Target, a cupin domain-containing protein from Pandoraea: MTAPALITFAPAQAGEAIFDHPAQARRLEGNPQRVTRPFYTDALGEFDCGEWTCEPGAWRIAFGPHRQEYFSVIEGRIRISDLDGNASEFGPGDACVIPAGFEGVFEVVEPVRKHFVMFERKAQS

Starting binder, a nanobody (VHH): DVQLQASGGGSVQAGGSLRLSCVASQNISRLLFLGWYRQVPGSQRERVALIIKTWIKYAGSVEGRFTISRDNAKNSIYLQMNNLKPEDSAVYYCRAADKKVYWGQGTQVTVSS

In silico complex, binder last:
């Protein structure tokens, strides 16, 4: 086809829901179920966005040198700590960027729903 | 508040071993972040080894030579340092954190060639 259409975050445009849990080796508290509802992925798989929900729990995160995430919280509360324990909390209306190379702890304090954009550069020389 | 007391520093020749101990005034099982940091004069404190619940992480320069552990019954955190090198010479600090950060007083480690 010729021209791309807008992709809205309307429920009818969501892809199939993906259910998972943090890997056991990364898990720090609980075993929360996570649900991803993808809305758009570009042709190279570098730009992924959608809606995500998660039960309370905590797990370690380590972003590689080319992976970054923007998110905004719609409901609930997230706490993200670096390796030194410096923490920030995000509730409804708050946004965050997890930059490339970030290591720390991702905690869902209250059942959360967020919109996210994950960017991971893949076409590199 | 949690008070931390570090000990076990000293002088050793390169290739030697030391074991650092850190005794907490309160139960450490509820503290999310436990660790050892070190500082050379004129530099910032750097992370050496961490325990974050079940996750253990080491600085690359010490991985394979140092082992962090905890003994909840003794309210203690340990750093076993093997195959010490002159560049490991520093003041070592234990640290605990959850909502607040608690530092031990330093213990000097000096490694001579």
């Amino acid at each position: 086809m010729t021209a791309p259409a807008l992709i809205t975050f309307a429920p009818a445009q969501a892809g199939e829901a993906i259910f998972d849990h943090p890997a056991q080796a990364r898990r720090l508290e609980g075993n929360p179920q996570r649900v991803t509802r993808p809305f758009y992925t570009d042709a190279l798989g570098e730009f992924d966005c959608g809606e995500w929900t998660c039960e309370p729990g905590a797990w370690r995160i380590a972003f590689g040198p080319h992976r970054q995430e923007y998110f905004s919280v719609i409901e609930g509360r997230i706490r993200i700590s670096d390796l030194d324990g410096n923490a920030s909390e995000f509730g409804p209306g708050d946004a965050c960027v997890i930059p490339a190379g970030f290591e720390g702890v991702f905690e869902v304090v209250e059942p959360v729903r967020k919109h996210f954009v994950m960017f991971e550069r893949k076409a590199q020389s | 508040d949690v008070q931390l007391q570090a000990s076990g520093g000293g002088s050793v020749q390169a290739g030697g071993s030391l074991r650092l101990s850190c005794v907490a005034s309160q139960n450490i099982s509820r503290l999310l972040f436990l660790g050892w940091y070190r500082q050379v004069p004129g530099s910032q404190r750097e992370r050496v080894a961490l325990i974050i619940k079940t996750w253990i992480k080491y600085a690359g320069s010490v991985e394979g030579r140092f082992t962090i552990s905890r003994d909840n019954a003794k309210n203690s955190i340990y750093l076993q340092m093997n195959n010490l090198k002159p560049e490991d010479s520093a003041v070592y600090y234990c640290r605990a954190a959850d909502k607040k950060v608690y530092w031990g007083q330093g213990t000097q480690v000096t490694v001579s060639s």

The site lay across target strands and adjoining loops. It mixed nonpolar residues (L28, A58, L83, V105) with acidic ones (E29, D82, D84, E103, E107) and arginines (R27, R60, R79). Numbering runs sequentially along each chain, without an antibody scheme.

All structures and binding effects here were computed from models, not measured. Each trial edited the baseline, the best design so far. The first baseline was the starting nanobody, which had no reliable modelled pose.

## Trial 1: I52->T

I52->T, in CDR2, was computed to be unfavorable. Threonine made the side chain smaller and more polar, but neither version docked convincingly, so no contact explained the loss. The edit was dropped.

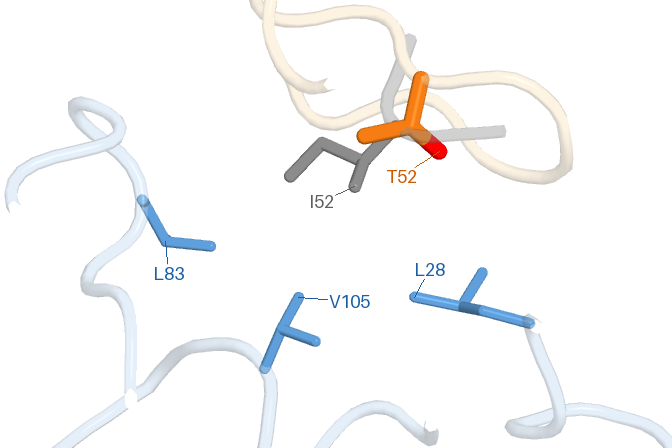
I52->T near target L28, L83 and V105, with the old side chain gray, the new one orange and target residues blue. These views use one predicted model apiece and draw its polar contacts as dashes; the text goes by what most predictions agree on, which may be fewer bonds.

## Trial 2: F33->R

With F33->R in CDR1, predicted binding was essentially unchanged. The model now placed the binder, with R33 hydrogen-bonding to target S81 and the backbone of D82 and L83, and resting against G85. Arginine is a versatile hydrogen-bond donor, but these bonds brought no net gain, and F33 stayed.

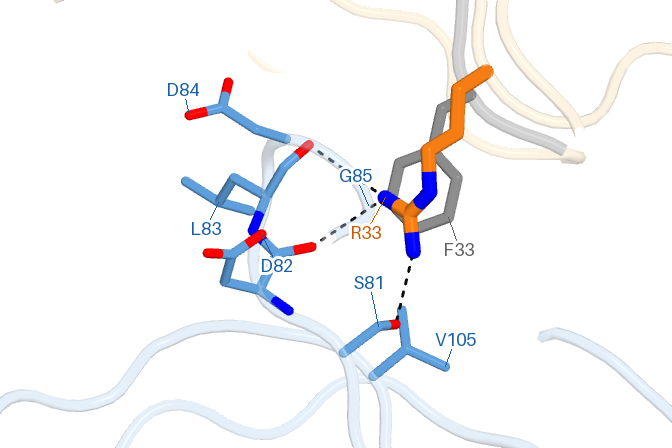
F33->R beside target S81 through G85 and V105.

## Trial 3: F33->R and K53->T

Combining F33->R with K53->T in CDR2 reduced predicted binding. The pose seen with R33 alone gave way to an uncertain one. Since R33 alone had been neutral, losing the long, positive lysine was the likelier cause. Neither edit was kept.

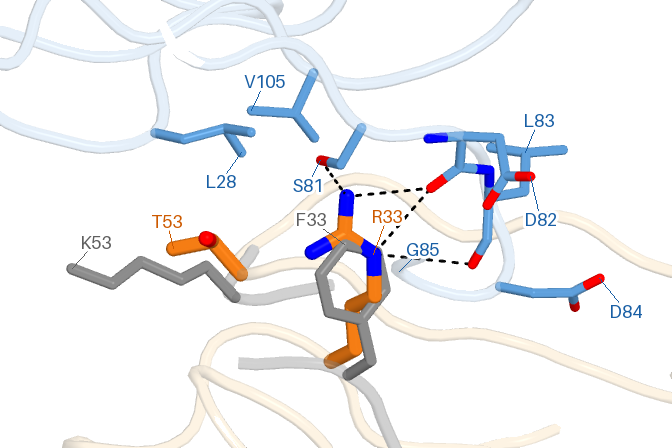
F33->R and K53->T with target L28, S81 through G85 and V105.

## Trial 4: T54->V and W55->L

The CDR2 pair T54->V and W55->L was predicted to bind more weakly. It removed a hydroxyl and a large aromatic ring, but without a settled pose the loss could not be traced to either. Both were discarded.

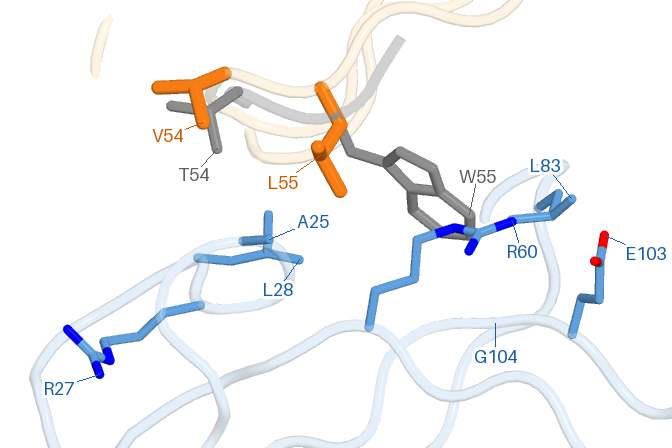
T54->V and W55->L near target L28, R60, L83 and E103.

## Trial 5: F33->L

For F33->L, the computed effect was unfavorable. Leucine kept this CDR1 position nonpolar with less bulk, yet the binder still had no defined placement to explain the result. The baseline stood.

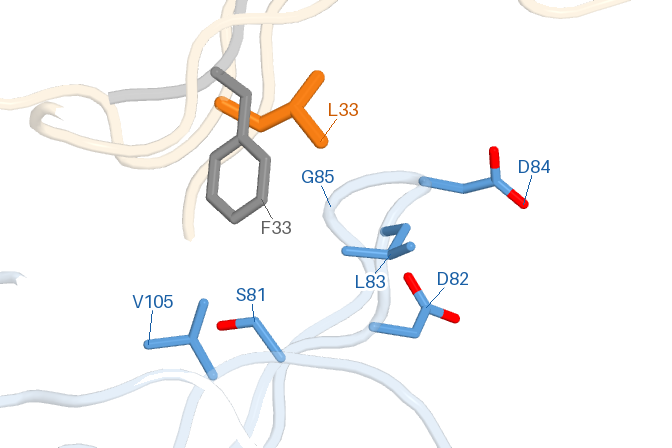
F33->L beside target S81 through G85 and V105.

## Trial 6: I52->E

Predicted binding fell with I52->E. As with threonine, there were no dependable contacts to read, though both results were consistent with a preference for a nonpolar side chain here. I52 remained.

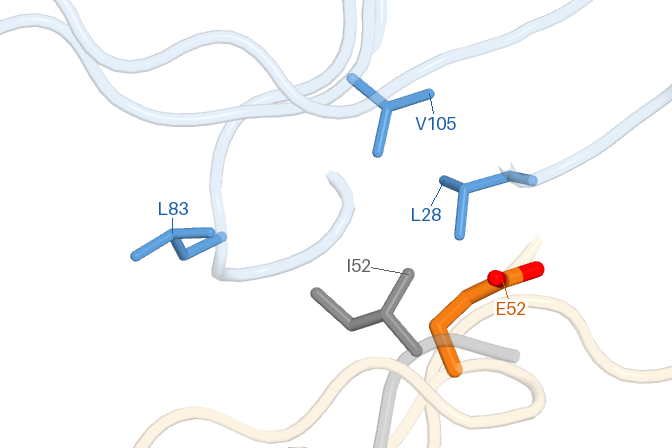
I52->E near target L28, L83 and V105.

## Trial 7: K53->I and R95->N

Together, K53->I in CDR2 and R95->N in CDR3 were computed to be unfavorable. Each removed a positive charge, which might matter near acidic target residues, but the pose remained unresolved and neither edit was isolated. Both were dropped.

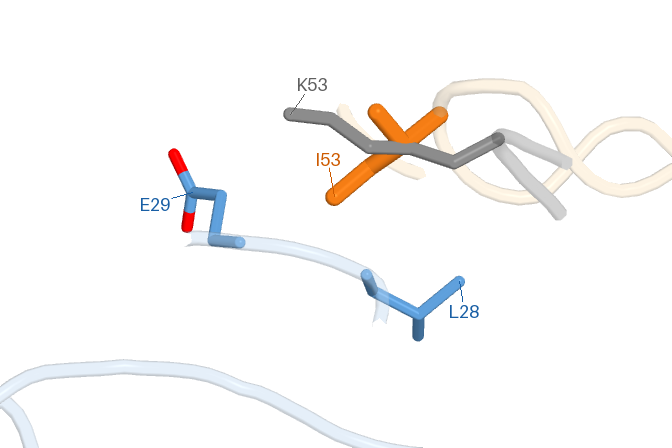
K53->I near target L28 and E29.

## Trial 8: I52->L and W55->K

The design carrying I52->L and W55->K was predicted to bind more weakly. One edit shifted a methyl branch, while the other traded an aromatic ring for a flexible, charged chain. No credible pose emerged to separate their effects, and the pair was set aside.

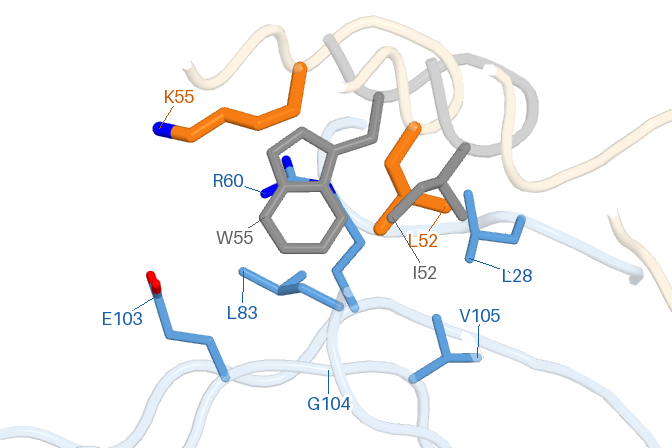
I52->L and W55->K near target L28, R60, L83, E103 and V105.

## Trial 9: F33->I and T54->D

F33->I with T54->D left predicted binding about the same. The binder took up a pose, but I33 only grazed target D82, L83 and V105, and D54 made no lasting contact. The baseline was retained.

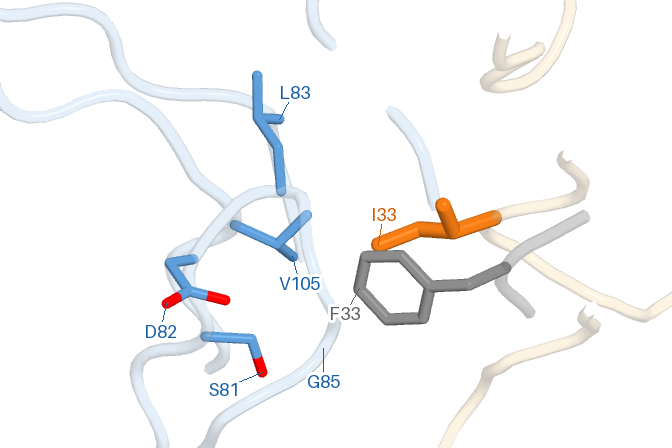
F33->I beside target S81, D82, L83, G85 and V105.

## Trial 10: D98->R

D98->R, in CDR3, greatly improved predicted binding. The previously unplaced binder gained a defined pose, in which R98 formed salt bridges with target E29 and E107. Reversing the charge probably turned repulsion from these glutamates into attraction, enough to outweigh the nearby positive charge of target R79. This design became the baseline.

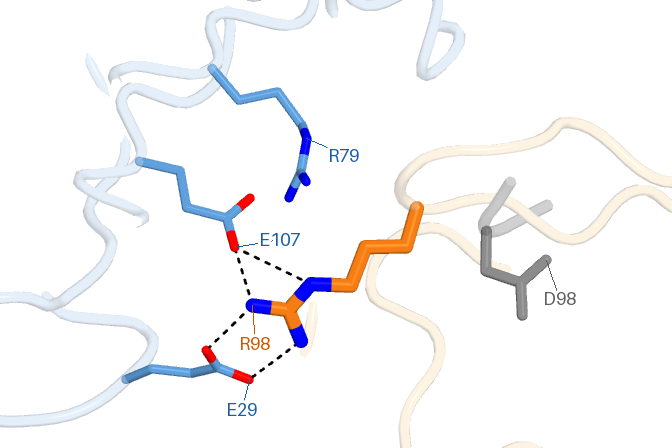
D98->R with target E29, R79 and E107.

## Trial 11: F33->I and I52->L

With F33->I and I52->L added to R98, the binder was predicted to bind much more tightly. F33 had lain against target S81, L83, G85 and V105, whereas the smaller I33 kept only nonpolar L83 and V105. L52 retained contact with target L28 and exchanged V105 for R60.

Elsewhere, binder K57 traded its packing on target L83 for a salt bridge with E103, and binder V101 reached target G85. Binder Y37 lost its packing against target D84, and binder R95 its hydrogen bond to target N86.

The reshaped side chains may have seated the binder better, though neither could be credited alone. Both had appeared without benefit in other pairings before R98, suggesting that context mattered. Both were carried forward.

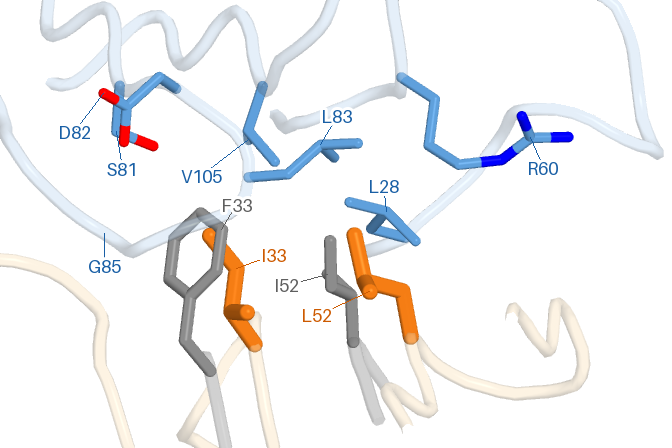
F33->I and I52->L with target L28, R60, L83, G85 and V105.

## Trial 12: L31->F and V101->A

L31->F in CDR1 with V101->A in CDR3 was computed to be favorable. Position 31 had no persistent target contact before or after, and A101 merely brushed target G85, where valine had packed. Binder Y37 and K57 regained their packing against target D84 and L83, respectively, while binder R95 lost its packing against D84. The benefit may have been indirect, since the edited residues' own contacts did not explain it. The pair joined the baseline.

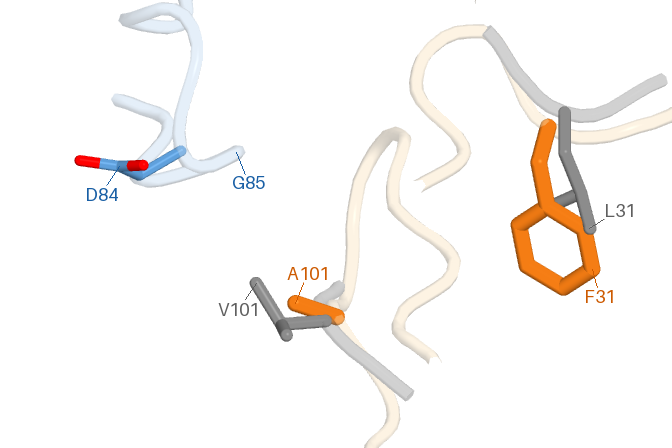
L31->F and V101->A, shown with target D84 and G85.

## Trial 13: I33->H

I33->H reduced predicted binding. Histidine hydrogen-bonded to the backbone of target D82 and lay against L83 and G85, but gave up V105. Binder L32 and L52 picked up that valine, and binder K53 met target E29. However, binder L32 left target A58, binder W55 left target L83, and the K57 salt bridge to target E103 broke. As with arginine here, hydrogen bonding brought no net benefit, this time perhaps because neighboring contacts were disturbed. I33 stayed.

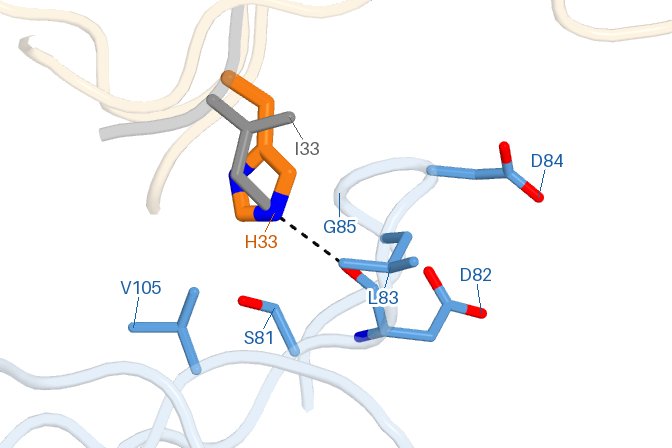
I33->H beside target S81 through G85 and V105.

## Trial 14: L32->S and L52->I

After L32->S in CDR1 and L52->I in CDR2, predicted binding was much weaker. The pose shifted: S32 lay against target R79, whereas leucine had met A58, and I52 touched target V105 instead of L28 and R60. Binder I33 slid from target L83 and V105 to G85, which binder L50 also reached. Binder Y37 now hydrogen-bonded to the backbone of target D84 in place of its earlier bond. Disrupted nonpolar packing was a plausible cause, though the edits were not separated. Both were rejected.

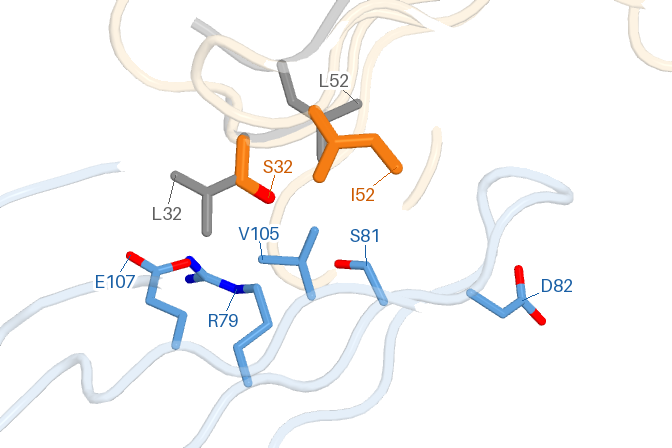
L32->S and L52->I with target R79, S81, D82, V105 and E107, the old binder laid onto the new pose.

## Trial 15: L50->M

The CDR2 edit L50->M was computed to be unfavorable. Both side chains packed against target L83, but the surroundings changed. Binder L32, I33 and K57 lost target A58, V105 and L83, respectively, while binder L52, R95 and A97 gained target V105, N86 and G85. The longer, more flexible methionine may have nudged its neighbors into a poorer fit. L50 was kept.

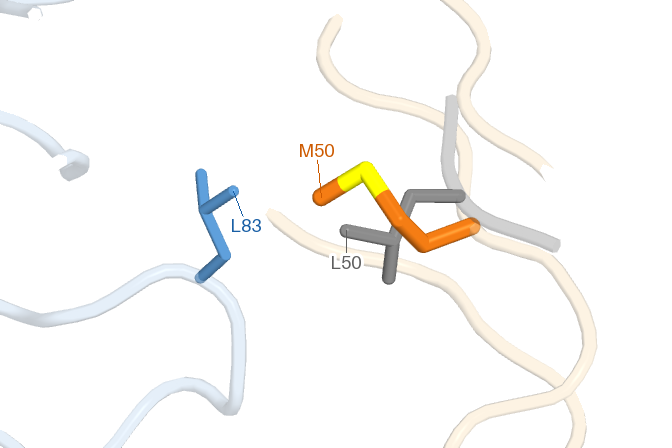
L50->M beside target L83.

## Trial 16: R98->E

With R98->E, predicted binding dropped sharply. The salt bridges to target E29 and E107 vanished, along with any reliable pose. Glutamate thus resembled the original aspartate, supporting the inference that this acidic patch repels a negative side chain despite nearby target R79. R98 was retained.

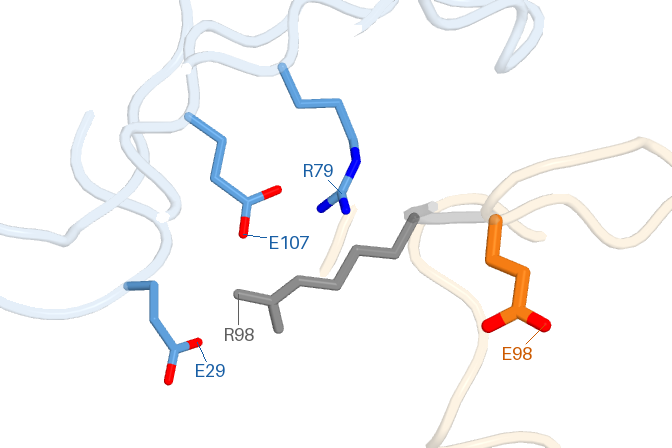
R98->E with target E29, R79 and E107.

## The best design and what the predictions favor

The best design came from trial 12 and carried L31->F, F33->I, I52->L, D98->R and V101->A. It had a well-defined modelled interface and was predicted to bind far more tightly than the start.

Final sequence: DVQLQASGGGSVQAGGSLRLSCVASQNISRFLILGWYRQVPGSQRERVALILKTWIKYAGSVEGRFTISRDNAKNSIYLQMNNLKPEDSAVYYCRAARKKAYWGQGTQVTVSS

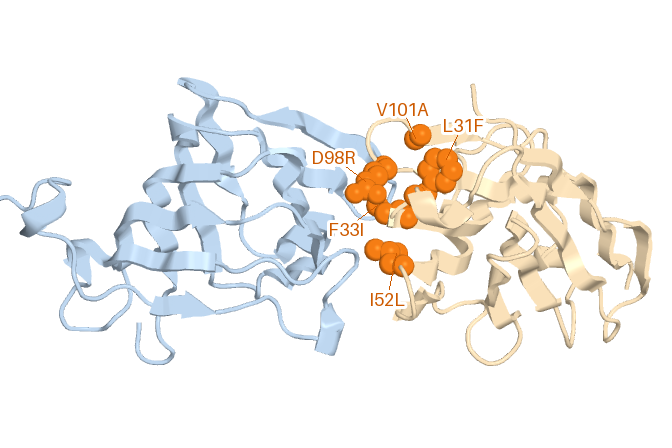
The final complex, with the target pale blue, the binder pale orange and side chains that differ from the start as orange spheres.

The predictions most clearly favored arginine at binder position 98, between target E29 and E107. They also favored branched nonpolar side chains: L32 against target A58, I33 against L83 and V105, L50 against L83, and L52 against L28 and R60. Binder W55 added aromatic packing on target R60 and L83, and binder K53 leaned on target L28. F31 and A101 helped as a pair, with little direct contact.

Polar contacts completed the modelled interface. Target D84 took a salt bridge from framework R47 and hydrogen bonds from framework Y37 and, through its backbone, from binder R95. Binder K57 paired with target E103, and binder K99 lay against target R79 despite their like charges. These supporting residues were never tested singly.

The predictions argued against an acidic residue at binder position 98, polar residues at 52, histidine at 33 and methionine at 50. They favored matching the target's acidic residues with positive charge while preserving the close nonpolar fit around target L28, L83 and V105.